# Reshaping a nanobody against a streptococcal acetyltransferase

The patch this nanobody covers has three parts: a helical stretch, an exposed strand beside it, and one face of a second helix. It mixes small side chains and accessible backbone with charged and hydrophobic groups, and it belongs to a GNAT family acetyltransferase from Streptococcus.

Target: MIETTFGAKAHAFTRYATKKNTVFDRGKLASHVTALPEEYEFHLIDETFYHKCLSKTWSQDLVGNFDDFQHFQDIGLGVVVTKEKQVLAGASSYSAYQGGIEIEIDTHPDFRRQGLAKAVAAKLILECLNRNLYPSWDAHTKASLALAQQLGYELSHEYIAYEIDW

Starting nanobody: QVQLQESGGGLVQAGGSLRLSCAASGTDLSINDKGWYRQAPGKEREFVAAITPDGYTGYADSVKGRFTISRDNAKNTVYLQMNSLKPEDTAVYYCAVLAQLGDGNTWKVYWGQGTQVTVSS

Predicted complex (target, then binder):
């Protein structure tokens, strides 16, 4: 139906839903955070990092579904990894709901495959658990699903989603 | 300044035991995630064990059941009890701490200088 309505502007792709009852191994999560070298810092997304994330196309989705920083501060939650004050990766609320968040993870294109996404995601999950929030993960690629599984999530089912190009 | 001092390494026969200690200064371990990593010659540094502020522990599969991480918050010290040691446990063991900085919203990882553990067959 969606493909018929939007014609060639709608593209079908597979998403991977994870189970909503994950019991996390917090020690293992902590291990992923401490695995990074000393030159990296982890920061909760404050006002400075909110605007830094918005200013770049690769990172804007970490905070971009909120009206402003006050809205993000009130109901959002995010963590960035920095080196020499440059944001290299982040894990944050794409959206927030009562009792949880939907996770967004983004890595600077030049710094991928260095363990940053796993570390910053692990830190965000720990921060969620400390606040009694469920860190929901809906993976849009097999690579995202594999990362989620390394952090303790389990695949629930696959489903078809549509992306519309206007 | 955060400083980590490991101790307790040495030479031990297979099947033996060692207890490693990591004393910290410049940070309060009771509020920080901390753990142990090791690096054998020619290999990458690998995770061994971690403990959270609330006492949750995690272990690498290769050491589960043989190693125990613990802490003494009053002494600002984290420990690794290593039992049933094997030659493949031979490595430099490093203490690591995810230290929360003064603003409460920033964390940085600090490493000790390491202590050698050698397990002979």
């Amino acid at each position: 139906m969606i493909e018929t309505t939007f014609g060639a502007k709608a593209h079908a792709f597979t998403r991977y839903a994870t189970k909503k009852n994950t019991v996390f191994d917090r020690g293992k999560l902590a291990s992923h955070v401490t695995a990074l070298p000393e030159e990296y810092e982890f920061h909760l997304i404050d006002e400075t990092f909110y605007h830094k994330c918005l200013s770049k196309t690769w990172s804007q989705d970490l905070v971009g579904n909120f009206d402003d920083f006050q809205h993000f501060q009130d109901i959002g939650l995010g963590v960035v990894v920095t080196k020499e004050k440059q944001v290299l990766a982040g894990a944050s609320s794409y959206s927030a709901y009562q009792g949880g968040i939907e996770i967004e993870i983004d890595t600077h294109p030049d710094f991928r495959r260095q363990g940053l996404a796993k570390a910053v995601a692990a830190k965000l999950i720990l921060e969620c658990l400390n606040r009694n929030l469920y860190p929901s993960w809906d993976a849009h690629t097999k690579a995202s699903l594999a990362l989620a599984q390394q952090l303790g999530y389990e695949l629930s089912h696959e489903y078809i989603a549509y992306e519309i190009d206007w | 300044q955060v400083q980590l001092q490991e101790s307790g390494g040495g030479l031990v026969q297979a099947g033996g035991s060692l207890r490693l200690s990591c004393a910290a200064s410049g940070t309060d371990l009771s509020i920080n995630d901390k753990g142990w990593y090791r690096q054998a010659p020619g290999k990458e540094r690998e995770f061994v064990a971690a403990i959270t502020p609330d006492g949750y522990t995690g272990y690498a599969d290769s050491v589960k059941g043989r190693f125990t991480i613990s802490r003494d918050n009053a002494k600002n010290t984290v420990y690794l009890q290593m039992n049933s040691l094997k030659p493949e446990d031979t490595a430099v063991y490093y203490c690591a701490v995810l230290a929360q900085l003064g603003d409460g919203n920033t964390w940085k990882v600090y490493w000790g200088q390491g202590t050698q553990v050698t397990v002979s067959s």

Numbering runs sequentially along each chain, with no antibody scheme. The nanobody's CDR1, CDR2 and framework meet the target's helical stretch around R26 to T34, while CDR3 follows the E41 to L44 strand and reaches K123 and E127 on the second helix.

All structures and outcomes here are computed rather than measured, so experiments might disagree. Each variant adds one mutation to the running best, initially the starting nanobody.

## Y56Q

Here's the deal with the Y56Q variant: it is predicted to bind about as well as the start. Y56 in CDR2 packs against the target's R26, and glutamine does too. An aromatic ring seems optional if the side chain can still lie along the arginine. Tyrosine stays.

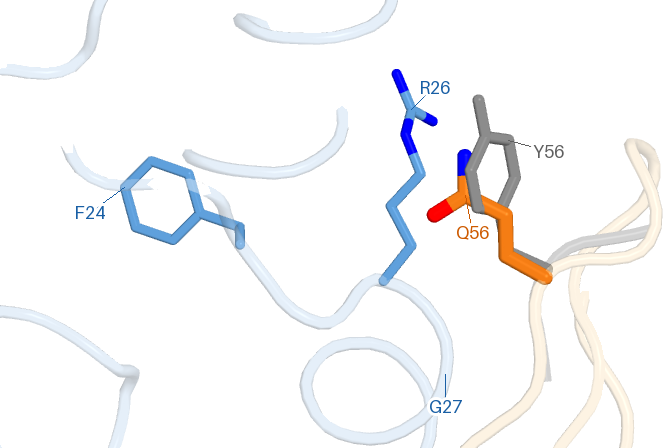
Y56Q with the old side chain in gray, the new one in orange, and target residues F24, R26 and G27 in blue. In every panel, a dashed line is a polar contact in that particular model; the text counts only contacts that most of the models share.

## D33N

D33N leaves predicted binding about where it was. In CDR1, aspartate and the similarly shaped asparagine both rest on the target's A30. An alanine offers no charge to pair with, which may be why neutralizing this residue matters little. The running best keeps D33.

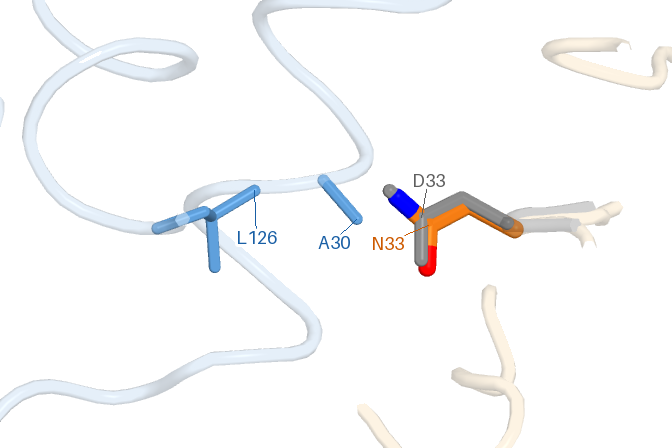
D33N near target residues A30 and L126.

## G58L

Against the target, the G58L form is predicted to perform far worse than the running best. G58 in CDR2 only grazes the target's D25, G27 and K28, whereas leucine packs against G27 and K28. Despite that added contact, leucine is probably too bulky for a spot so close to the helix backbone. It is dropped.

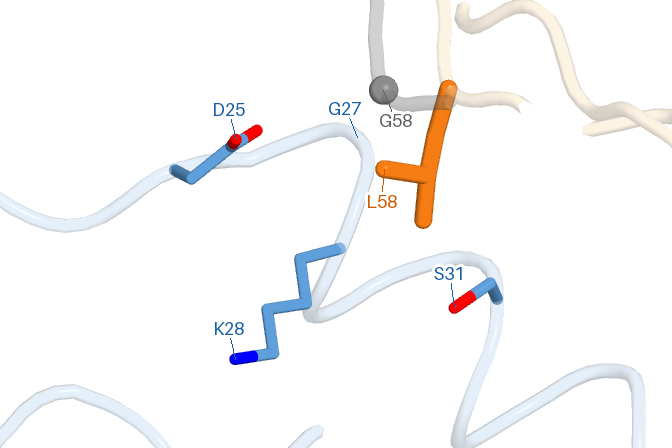
G58L beside target residues D25, G27, K28 and S31.

## K108R

K108R: no real change in predicted binding. K108 in CDR3 lies against the target's E41. Arginine keeps that contact, adds a salt bridge to E41 and hydrogen-bonds to the backbone of the target's E38. Such bonds may gain little where water competes for them, and lysine stays.

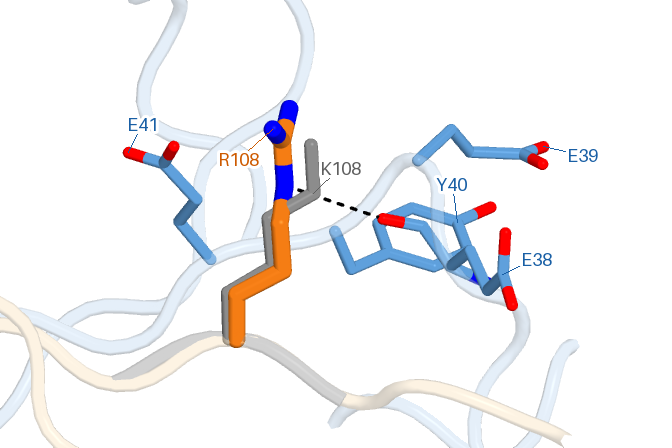
K108R alongside target residues E38, E39, Y40 and E41.

## D33G

The D33G variant is expected to bind less well. Glycine gives up the contact with the target's A30, and a new salt bridge between the nanobody's D54 and the target's R26 does not make up the difference. Since asparagine is tolerated, position 33 seems to need a side chain more than a charge. D33 remains.

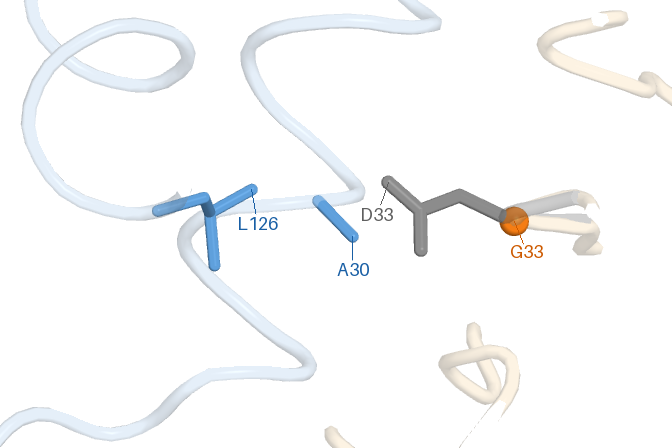
D33G near target residues A30 and L126.

## L98M

What L98M does to predicted binding is weaken it. L98 in CDR3 touches the target's V33, F42 and K123, linking all three parts of the patch. Methionine holds the first two but loses K123. Branched leucine likely fills this junction better than a slender, flexible chain, and it is retained.

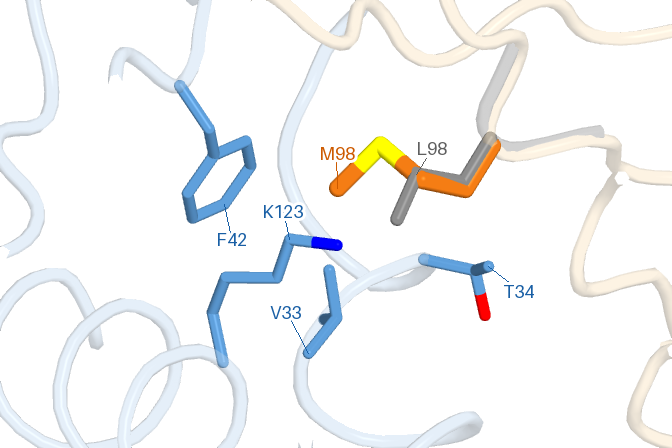
L98M among target residues V33, T34, F42 and K123.

## W107F

The W107F form outperforms the running best in the prediction. W107 in CDR3 makes a backbone hydrogen bond with the target's F42 and packs against F42, L44, K123 and E127. Phenylalanine keeps everything except the E127 contact.

The smaller ring may settle more easily among the hydrophobic side chains and the lysine's carbon stem, without pressing on a glutamate. W107F joins the running best.

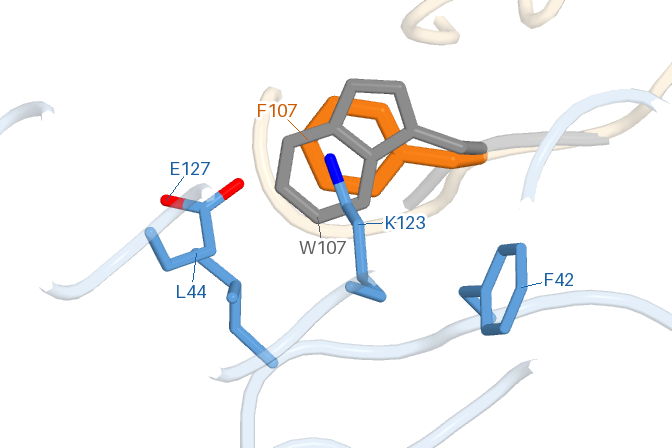
W107F among target residues F42, L44, K123 and E127.

## G58A

G58A: a better predicted binder. Glycine only brushes the target's G27 and K28, while alanine packs against both. Leucine reaches the same pair and fares badly, so the gap appears to fit a methyl group and little more. G58A is carried forward alongside W107F.

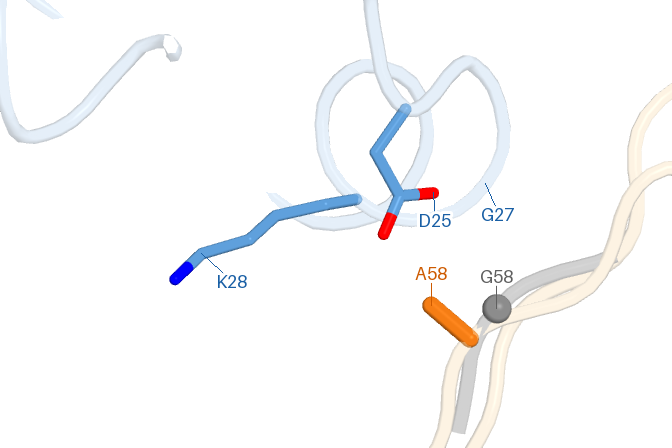
G58A beside target residues D25, G27 and K28.

## L101V

With L101V, modelled binding is about the same. L101 in CDR3 makes only glancing contact with the target's E41, and valine has no lasting contact at all. The nanobody's D103 also comes near the target's like-charged D46, at no evident net cost. Position 101 looks peripheral, and leucine stays.

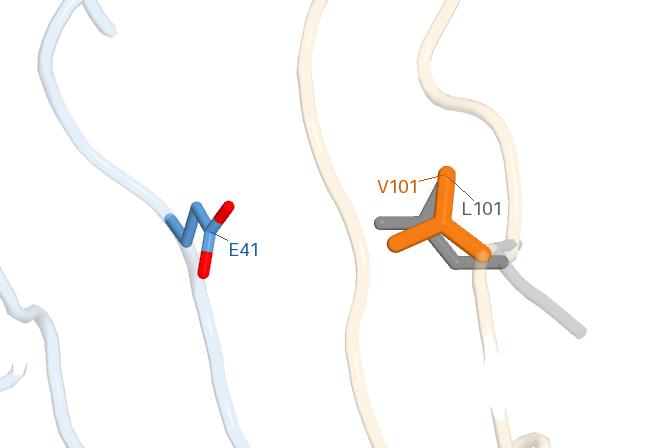
L101V near target residue E41.

## Y56V

Y56V weakens predicted binding sharply. Tyrosine lies against the target's R26, but valine just skims R26 and G27. Given that glutamine works here, the likely requirement is reach, which a short side chain branched close to the backbone lacks. Y56 is kept.

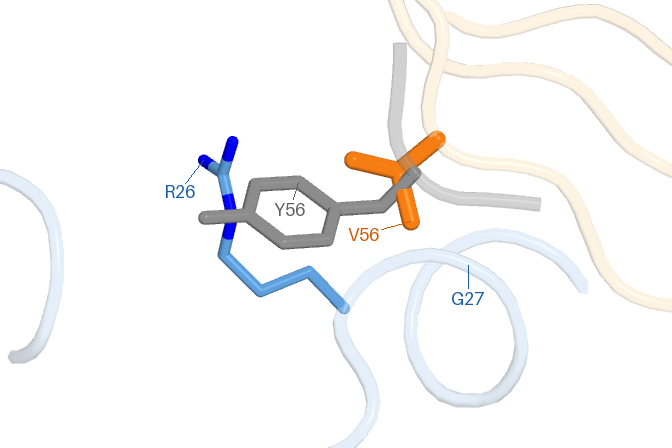
Y56V beside target residues R26 and G27.

## V109K

The V109K form is predicted to fall far behind the running best. V109 in CDR3 packs on the target's T34. Lysine trades this for hydrogen bonds to the backbone of T34 and L36, and the neighboring K108 loses a bond it by now makes to the target's E38 backbone. The new bonds probably cannot repay the lost packing and the cost of tucking a charge into the interface. Valine stays.

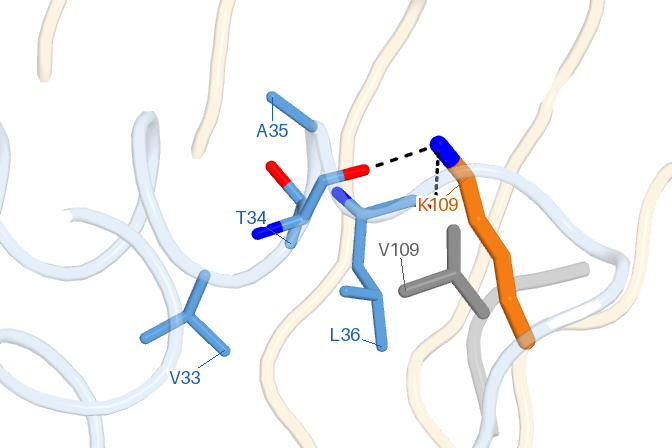
V109K against target residues V33, T34, A35 and L36.

## N105L

N105L: much the same binding, by prediction. N105 in CDR3 packs on the target's L44 and shares a backbone hydrogen bond with it. Leucine preserves both and also touches the target's H43. A bond between backbones can survive a side-chain swap, which may explain the tolerance. Asparagine is retained.

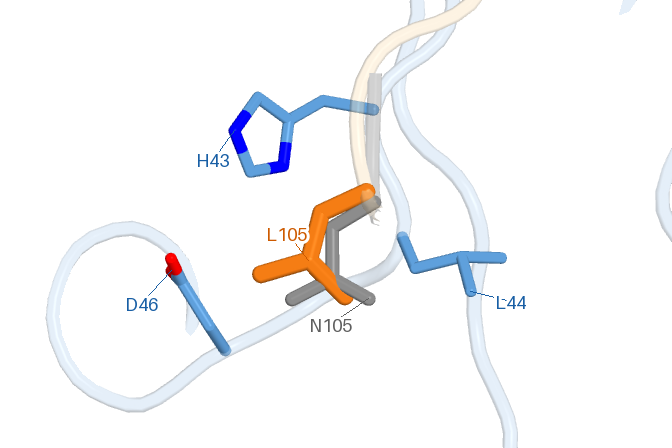
N105L beside target residues H43, L44 and D46.

## T52S

The T52S variant is expected to bind the target better. In CDR2, threonine and serine both pack against the target's R26, so the differences lie elsewhere. The nanobody's D54 gains a salt bridge to R26, and its D33 reaches the target's V33. Meanwhile its A58 and W111 lose contact with the target's K28 and E38, respectively.

Removing a methyl group may let the nanobody sit more comfortably on the helix. The salt bridge may help, though it also appears in the weaker D33G variant. T52S joins W107F and G58A in the running best.

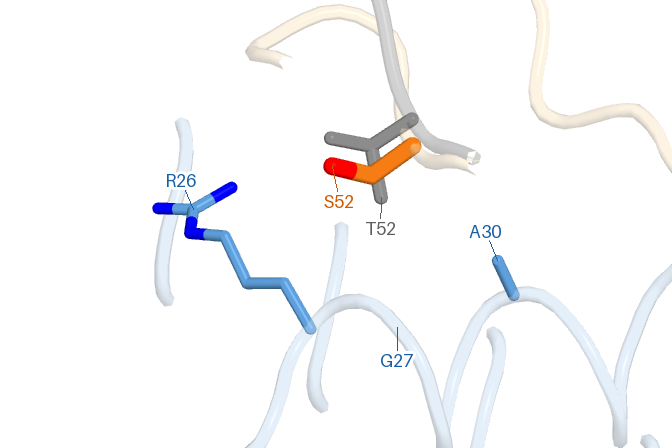
T52S near target residues R26, G27 and A30.

## A58G

A58G, which restores the original residue, cuts predicted binding heavily. Alanine's packing on the target's G27 gives way to faint contact with D25 and G27. The nanobody's D33 loses the target's A30 and V33, and its Y37 loses a hydrogen bond to the S31 backbone.

Framework residues F47 and W111 pick up the target's G27 and T34, respectively, suggesting that the nanobody has shifted. The methyl group seems to help hold the whole face in place, and A58 stays.

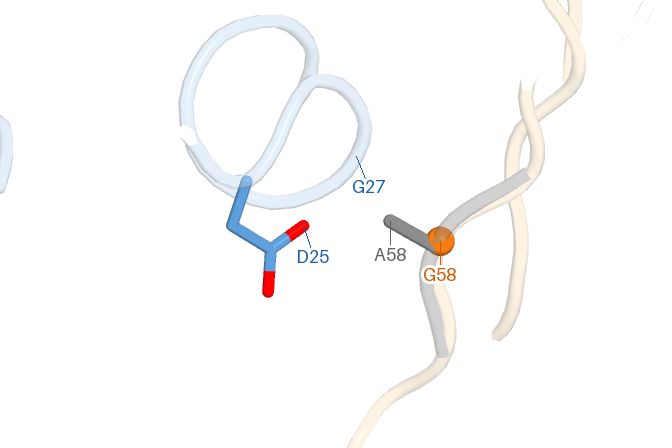
A58G near target residues D25 and G27, with the old binder laid onto the new pose.

## S52R

The S52R form performs far worse than the running best in the model. Serine packs on the target's R26, whereas arginine lands on F6, outside the original patch. The nanobody's D33 loses the target's V33, and its A50 loses A30. A long, positive side chain probably cannot fit beside R26, consistent with serine outdoing threonine. S52 remains.

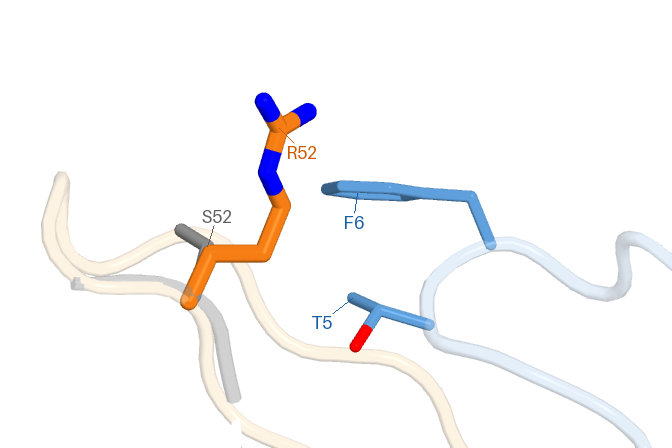
S52R near target residues T5 and F6, with the old binder laid onto the new pose.

## A96Y

A96Y: a much weaker predicted binder. A96, at the base of CDR3, hardly meets the target's T34, and tyrosine packs against it. But the nanobody's D33 loses the target's V33, and its A50 comes away from A30 and S31. The ring likely acts as a wedge that lifts the nanobody off the helix, so alanine stays.

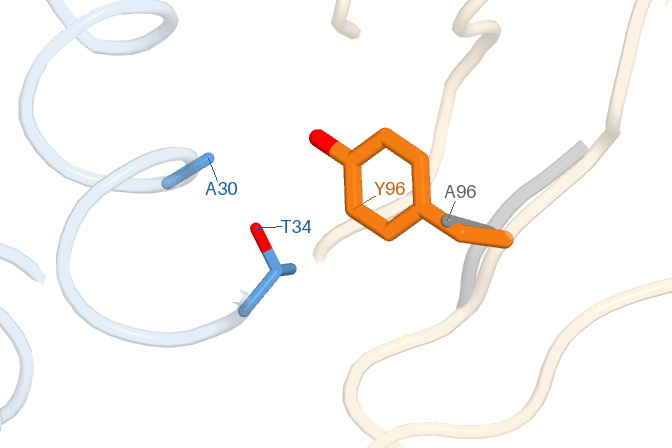
A96Y near target residues A30 and T34, with the old binder laid onto the new pose.

## The resulting design

The best design overall carries T52S, G58A and W107F. It is predicted to bind far better than the start, and its interface is modelled with confidence.

Final nanobody: QVQLQESGGGLVQAGGSLRLSCAASGTDLSINDKGWYRQAPGKEREFVAAISPDGYTAYADSVKGRFTISRDNAKNTVYLQMNSLKPEDTAVYYCAVLAQLGDGNTFKVYWGQGTQVTVSS

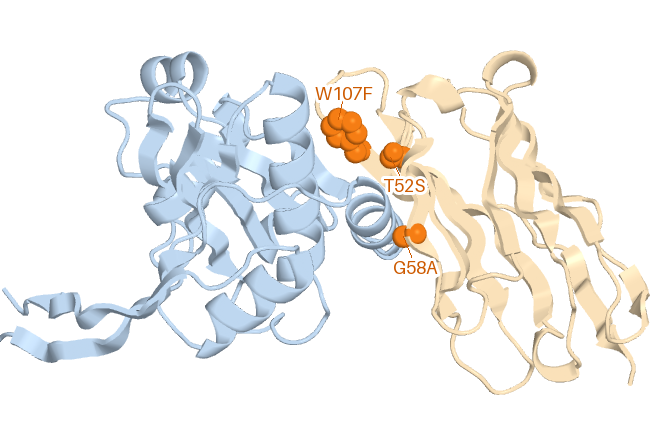
The final complex, with the target in pale blue, the binder in pale orange, and side chains that differ from the start as orange spheres.

## What this target wants from a binder

Along the target's R26 to T34 helix, the predictions favor a close fit from small residues: serine at nanobody position 52 and alanine at 58 and 96. Position 56 needs enough reach to lie on the target's R26, as tyrosine and glutamine do, while 33 needs a side chain to meet A30, charged or not. The nanobody's Y37, F47, A50 and D54 also engage this stretch, though no variant tests them.

In CDR3, the predictions favor well-fitted hydrophobic groups: leucine at 98 between the target's V33, F42 and K123, phenylalanine at 107 against F42, L44 and K123, and valine at 109 on T34 and L36. Backbone hydrogen bonds from positions 105 and 107 tie the loop to the target's strand. Positions 101, 105 and 108 tolerate the swaps tried.

The changes to avoid, by these predictions, are bulk at 52, 58 or 96, glycine at 33 or 58, valine at 56, methionine at 98 and lysine at 109. An extra contact is a poor trade when it disturbs the fit around it.